The target is Cupredoxin from Aspergillus.

Target sequence: MKKIHSTVPFILLIALSTATSTPTNPPGPSDPIQTVLIGGRTSLGFQPPILQVGQGSRVHFDFLGQNHTLTESTFESPCTKLFGTDIDTDFNNPNPGDVPNLHPFDYTFASNRPRFFYCKQGAGASDSHCRHGEVFAVNVDQATYTEFQRRTMNTLQ

Starting minibinder sequence: QRYEFADADDRRAHLLGFAFFHLRMLGGLSPGSPEYRRRVRAFARHARALAEVDRATGRPSLFQ

Structure prediction before any mutation:
Amino acid sequence: MKKIHSTVPFILLIALSTATSTPTNPPGPSDPIQTVLIGGRTSLGFQPPILQVGQGSRVHFDFLGQNHTLTESTFESPCTKLFGTDIDTDFNNPNPGDVPNLHPFDYTFASNRPRFFYCKQGAGASDSHCRHGEVFAVNVDQATYTEFQRRTMNTLQ
Amino acid sequence: QRYEFADADDRRAHLLGFAFFHLRMLGGLSPGSPEYRRRVRAFARHARALAEVDRATGRPSLFQ
Repeated sequence: MKKIHSTVPFILLIALSTATSTPTNPPGPSDPIQTVLIGGRTSLGFQPPILQVGQGSRVHFDFLGQNHTLTESTFESPCTKLFGTDIDTDFNNPNPGDVPNLHPFDYTFASNRPRFFYCKQGAGASDSHCRHGEVFAVNVDQATYTEFQRRTMNTLQ
Repeated sequence: QRYEFADADDRRAHLLGFAFFHLRMLGGLSPGSPEYRRRVRAFARHARALAEVDRATGRPSLFQ
């Protein structure tokens, strides 16, 4: 009867990996900036691909290797720029050297509504980053992100 | 709007990223489906181009 709960070694490993969550020191900054990496030497994507943000959440976007963009779209049209968006970094962030923080972009979110983003590099070509799944989202669950990404790739080739 | 590669290392990074992406995406597709076949072809194209770049720059092949 105890065998189902006998994952104690696994639980102990989890407890050790969460030791930094134990409050042994004064609290750190109450609003640490979150970082999203865009691209990289061998990366075609956003890391992490999903964030949870609210009013006043600050996010640092770090444009790494190649020339990626942060461009807002919609769930319904993942690879089409959202009309009227305030977020399109365009091709102003070239980074062939893959140098961290060469093109810093800090954005403060105004609400917790779901928002969807893509890289518009290669649009209209067979190597379109968006049609290969280079997308990002805030305030969605994994299932919604997976469907958003799948929608970008349904016409690949 | 295509990205112009700064050098062979920049082109290599592009090819590697696309090849790994296609390879990762196969796991969610039914073998034999049209989408699966399209991804296998896309992977093969990028892997061949990567092998050419690696041979030309003295690197061992990653995909055989």

All structures and effects described here are computed by a model and, though plausible, have not been checked by experiment.

The first design swaps Phe21→Tyr in the binder's first helix and comes out behind in the prediction. The model cannot place either this design or the starting binder reliably on the target, so no contact explains the cost of the added hydroxyl. The starting sequence remains the parent, the best design so far and the base for further swaps.

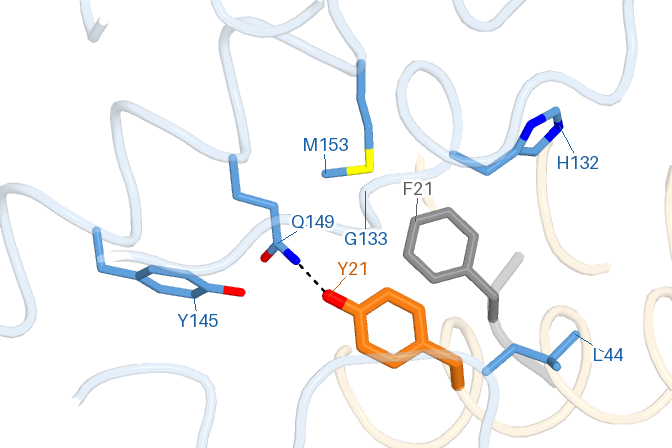
Phe21→Tyr near target Leu44, His132 and Met153, with the old side chain gray, the new one orange and target residues blue. In every panel, a dashed line is a polar contact in that particular model; the text follows the consensus of the predictions, so the two can differ.

Phe21→Thr leaves the prediction about level with the parent. A small, polar side chain replaces the aromatic ring, but the binder's placement stays uncertain, and the swap is not kept.

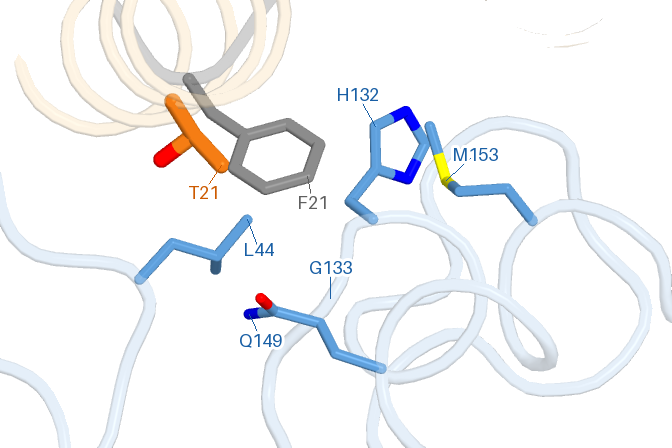
Phe21→Thr with target Leu44, His132 and Gly133.

Gln1→Ser, in the loop at the binder's N-terminus, is disfavored by the calculation. Neither version docks convincingly, which leaves the penalty for the shorter side chain unexplained.

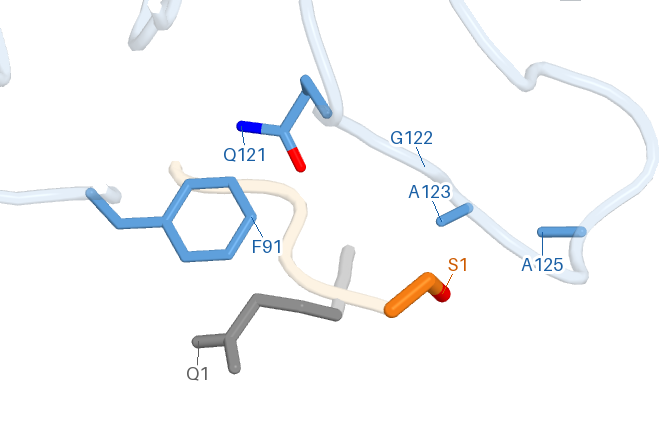
Gln1→Ser with target Phe91, Gln121 and Ala123.

Phe18→Lys, in the first helix, is inferior by the score. A flexible, positively charged chain replaces a hydrophobic ring, but without a dependable pose the loss cannot be traced to any contact.

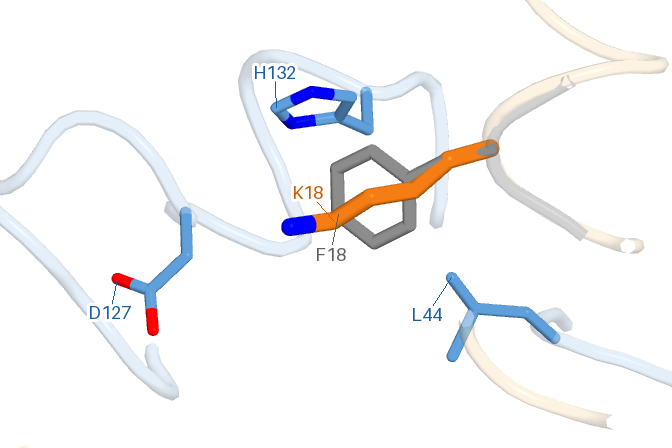
Phe18→Lys with target Leu44, Asp127 and His132, the old binder overlaid on the new pose.

Phe21→Met is predicted to stabilize the complex. The binder now takes a defined position, with Met21 against the target's Leu44. Methionine is nonpolar and flexible, so it may fit this hydrophobic spot better than the rigid rings of phenylalanine and tyrosine, while reaching farther than threonine. This design becomes the parent.

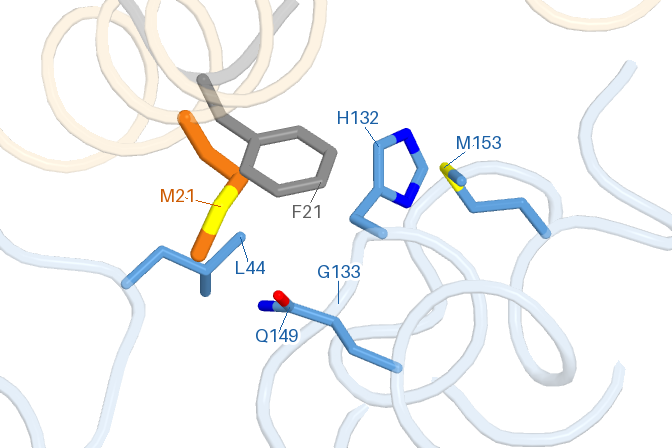
Phe21→Met with target Leu44, Gly133 and Met153.

With Asp10→Glu, in the first helix, the design falls far behind in the prediction. The parent's Asp10 only grazes the target's Gln66 and Pro96, yet lengthening it by a methylene leaves the binder without a reliable pose. Such light contacts do not account for so large a loss.

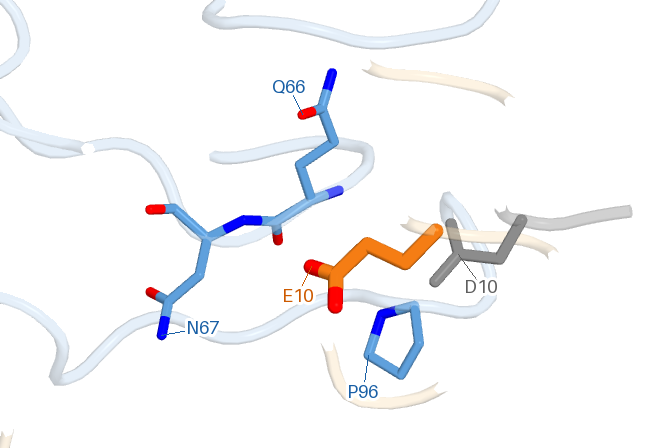
Asp10→Glu with target Gln66, Asn67 and Pro96.

The next design combines Asp10→Glu with His46→Phe in the second helix, and the calculation disfavors it. Glu10 rests on the target's Pro96, Phe46 lies against the target's His132, which His46 only brushed, and binder His22 gains a hydrogen bond to that same histidine. However, the binder's Tyr3, Arg39 and Arg45 lose hydrogen bonds to the target's Gln121, His132 and Gln157, respectively. These losses may outweigh the new packing, and the parent stands.

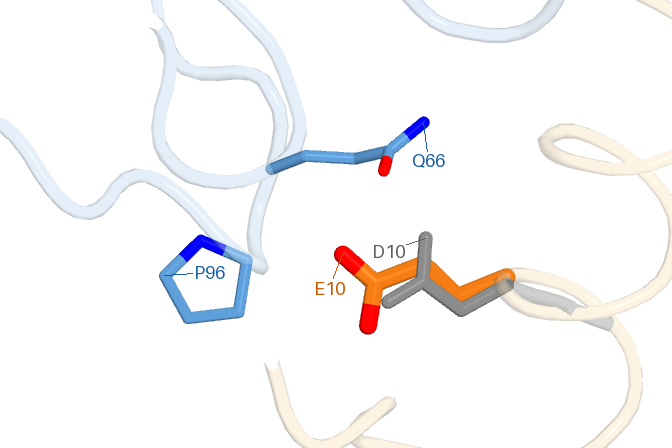
Asp10→Glu with target Gln66 and Pro96, the old binder overlaid on the new pose.

Ala13→Leu together with Gly17→Ser is predicted to destabilize the complex. In the parent, these small first-helix residues sit lightly against the target, Ala13 by Arg41, Thr42 and Gln66, and Gly17 by Thr42, Ser43 and Leu44. With both enlarged, the pose becomes uncertain. Crowding is possible, but neither swap can be singled out.

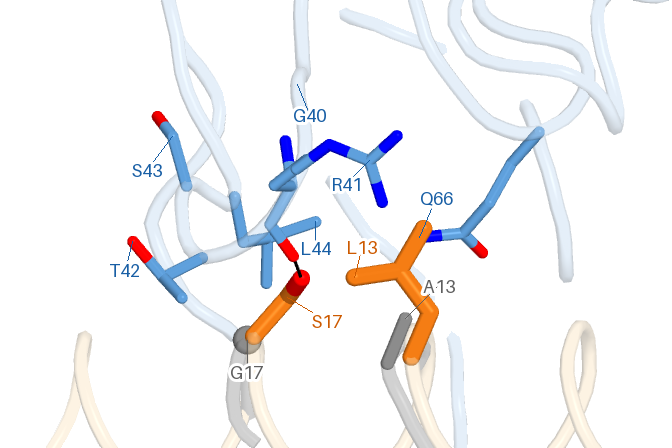
Gly17→Ser and Ala13→Leu with target Thr42, Ser43, Leu44 and Gln66.

Ala6→Met with Phe18→Tyr is far inferior by the score. The parent's Ala6, in the N-terminal loop, just reaches the target's Pro96, while Phe18 nestles among the target's Leu44, Asp127, His129 and His132. The variant has no dependable placement. A hydroxyl may be hard to accommodate in that enclosed site, although the larger residue at position 6 could equally be responsible.

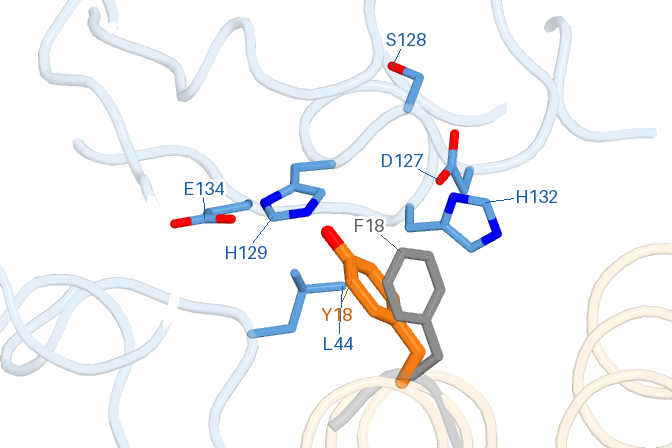
Phe18→Tyr with target Leu44, Asp127, His129 and His132, the variant overlaid on the earlier design's pose.

Pairing Gly17→Ser with Phe18→Ile puts the design behind in the prediction. The swaps change neighboring residues that face the target's Leu44, adding a side chain at one and removing a ring at the other. The model no longer docks the binder with confidence, so their separate effects are unknown.

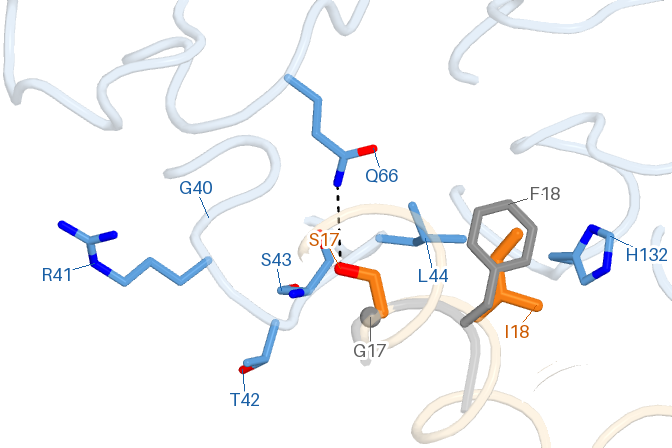
Phe18→Ile and Gly17→Ser with target Ser43, Leu44, Gln66 and His132.

A design carrying Phe18→Ile, Phe20→Leu and Ala42→Leu is strongly favored by the calculation. Ile18 keeps the ring's contacts with the target's Leu44 and His132 but gives up those with Asp127 and His129. Leu20 settles onto the target's Thr42, which Phe20 hardly reached. In the second helix, binder Leu42 meets the target's Leu156, where alanine had no lasting contact.

The binder's N-terminal region also rearranges. Arg2 loses its salt bridge to target Asp127, and Tyr3 trades packing on target Asn67 and a backbone hydrogen bond to Gln121 for a hydrogen bond to Gln66. Ala6 and Ala13 close onto the target's Pro96 and Gln66, respectively. Aliphatic side chains may let the helices seat more snugly, but the gain belongs to the swaps as a group, and all three pass into the new parent.

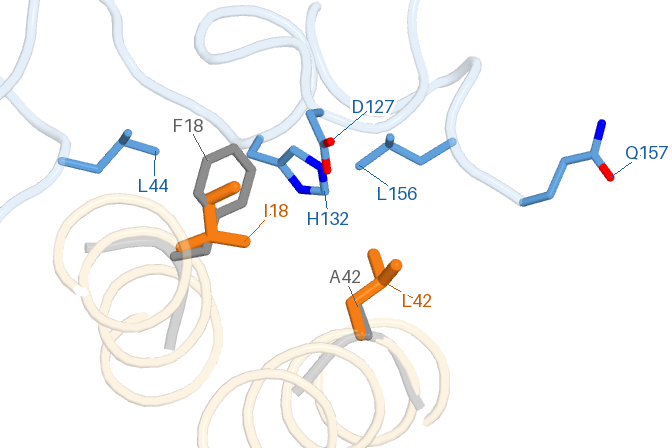
Phe18→Ile and Ala42→Leu with target Leu44, His132 and Leu156, the old binder overlaid on the new pose.

Asp10→Glu, Arg39→Gln and Phe63→Leu together are predicted to destabilize the complex greatly. Glu10 now lies against the target's Gln66, but in the second helix Gln39 keeps little of the packing that arginine's long chain made on the target's Met153. Position 63, in the C-terminal loop, has no persistent target contact either way. The binder also loses the Tyr3 hydrogen bond and Ala13 packing at target Gln66, and the Ala6 packing at Pro96. Loosening at both sites probably explains the drop, and the swaps are discarded.

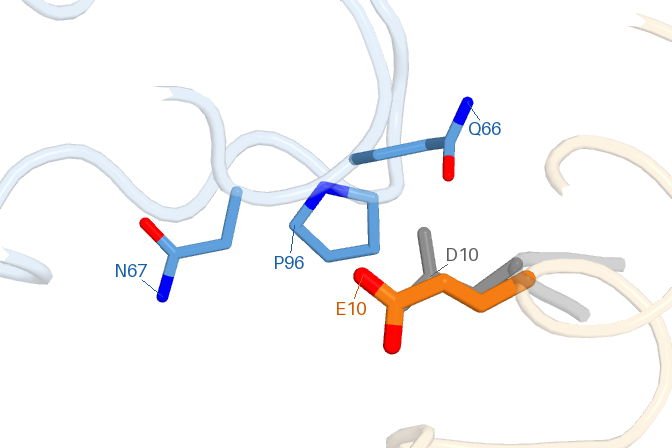
Asp10→Glu with target Gln66, Asn67 and Pro96.

The design with Arg39→Phe and Pro60→Asp comes out far behind in the prediction. It replaces the arginine lying on the target's Met153 and a C-terminal loop proline that makes no steady contact, and the binder's placement becomes unreliable. A rigid ring may be a poor substitute for arginine's flexible chain, though losing the proline could also disturb the binder itself.

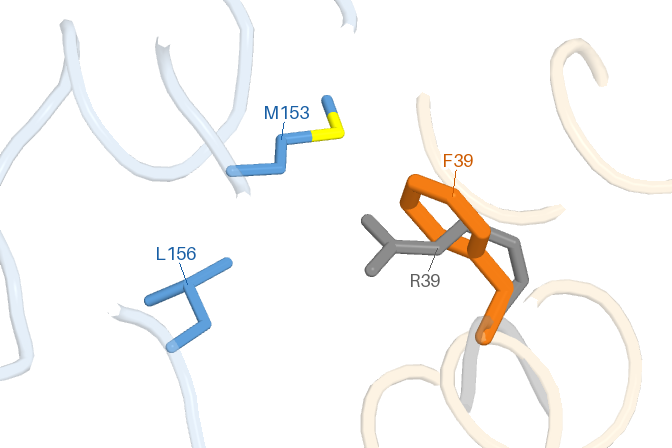
Arg39→Phe with target Met153 and Leu156, the variant overlaid on the earlier design's pose.

On its own, Gly17→Ser is far inferior to the parent by the score. Locally the serine looks useful, since it packs against the target's Ser43 and Leu44, which glycine only skimmed, and forms a hydrogen bond to Gln66. However, binder Tyr3 loses its hydrogen bond to Gln66, and Ala13 loses its packing there. Tyr3 returns to the target's Asn67 and Gln121, and Arg2 to its salt bridge with Asp127. The serine seems to gain Gln66 at the expense of that residue's other partners.

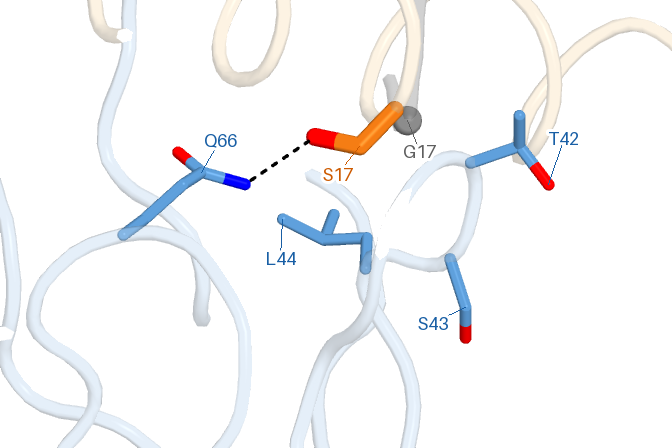
Gly17→Ser with target Thr42, Ser43, Leu44 and Gln66.

When Asp10→Glu accompanies Gly17→Ser, the calculation favors the design over the parent. Ser17 makes the same contacts as before, and the longer Glu10 packs on the target's Gln66, which Asp10 scarcely touched. This time binder Tyr3 and Ala13 keep their hold on Gln66, and Ala13 adds a backbone hydrogen bond to it. Glu10 may steady the glutamine in a position that suits all its partners. Each swap has lost when made alone, Asp10→Glu on an earlier parent, so the benefit appears to depend on the combination. Both are carried forward.

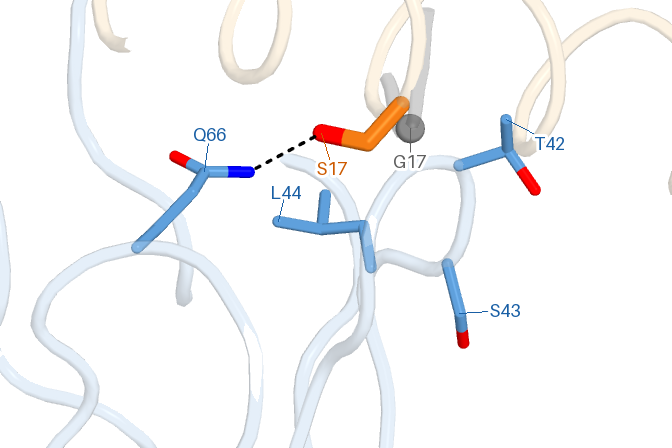
Gly17→Ser with target Thr42, Ser43, Leu44 and Gln66.

His46→Phe comes out ahead in the prediction. Where His46 only brushed the target's His132, the larger, less polar ring covers both His132 and Asp127. Nearby, binder His14 and Arg45 gain hydrogen bonds to the target's Asp127 and Ser126, respectively, while binder Tyr3 adds packing on Asn67. The ring probably helps seat the second helix against this part of the target, and the swap is kept.

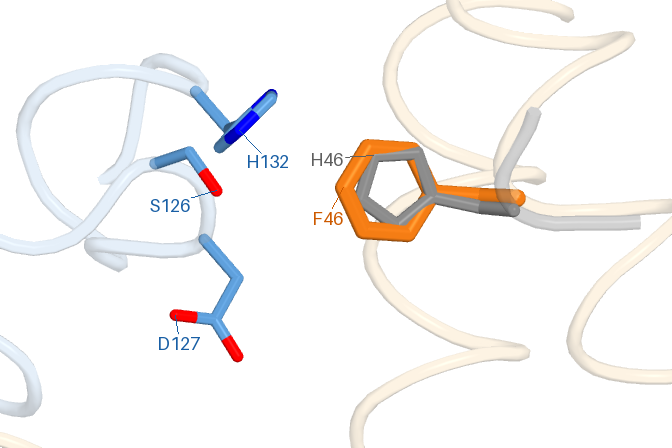
His46→Phe with target Ser126, Asp127 and His132.

This design is the best overall, far ahead of the start in the prediction and with a confidently modelled interface. It carries Asp10→Glu, Gly17→Ser, Phe18→Ile, Phe20→Leu, Phe21→Met, Ala42→Leu and His46→Phe.

Final sequence: QRYEFADADERRAHLLSIALMHLRMLGGLSPGSPEYRRRVRLFARFARALAEVDRATGRPSLFQ

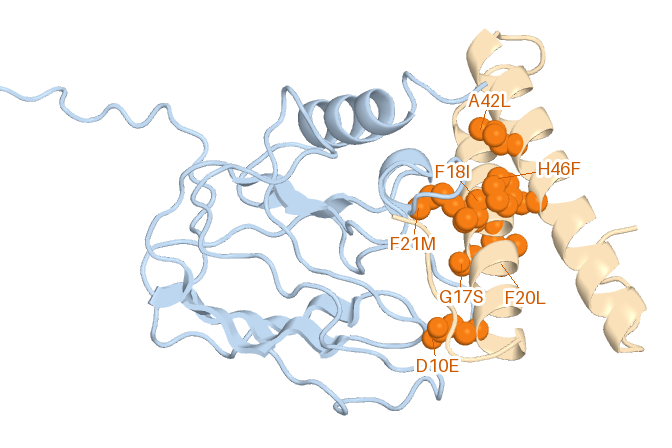
The whole final complex, with the target pale blue, the binder pale orange and side chains that differ from the start as orange spheres.

Against this target, the predictions favor aliphatic side chains along the binder's first helix: methionine at 21 on target Leu44 and Gly133, isoleucine at 18 on Asp127 and His132, and leucines at 16 and 20 on Thr42. Leucine at binder position 42 belongs to a favored group of swaps but has no steady contact in the final model. The target's Gln66 is best served by the binder's Tyr3, Glu10, Ala13 and Ser17 acting together, with Ala6 resting on nearby Pro96.

At the target's Asp127 and His132, the calculation favors phenylalanine at binder position 46, flanked by hydrogen bonds from His14 to target Asp127 and His129, from His22 to His132, and from Arg45 to Ser126. The target's Met153 is held by the long side chains of binder Met25 and Arg39, and by a hydrogen bond from Arg38 to its backbone.

The predictions argue against aromatic rings at binder position 21, lysine at 18, serine at 1, and Glu10 or Ser17 without the other. Replacing Arg39, enlarging Ala6 or Ala13, and placing tyrosine at 18 also appear risky, although each was tried only alongside other swaps.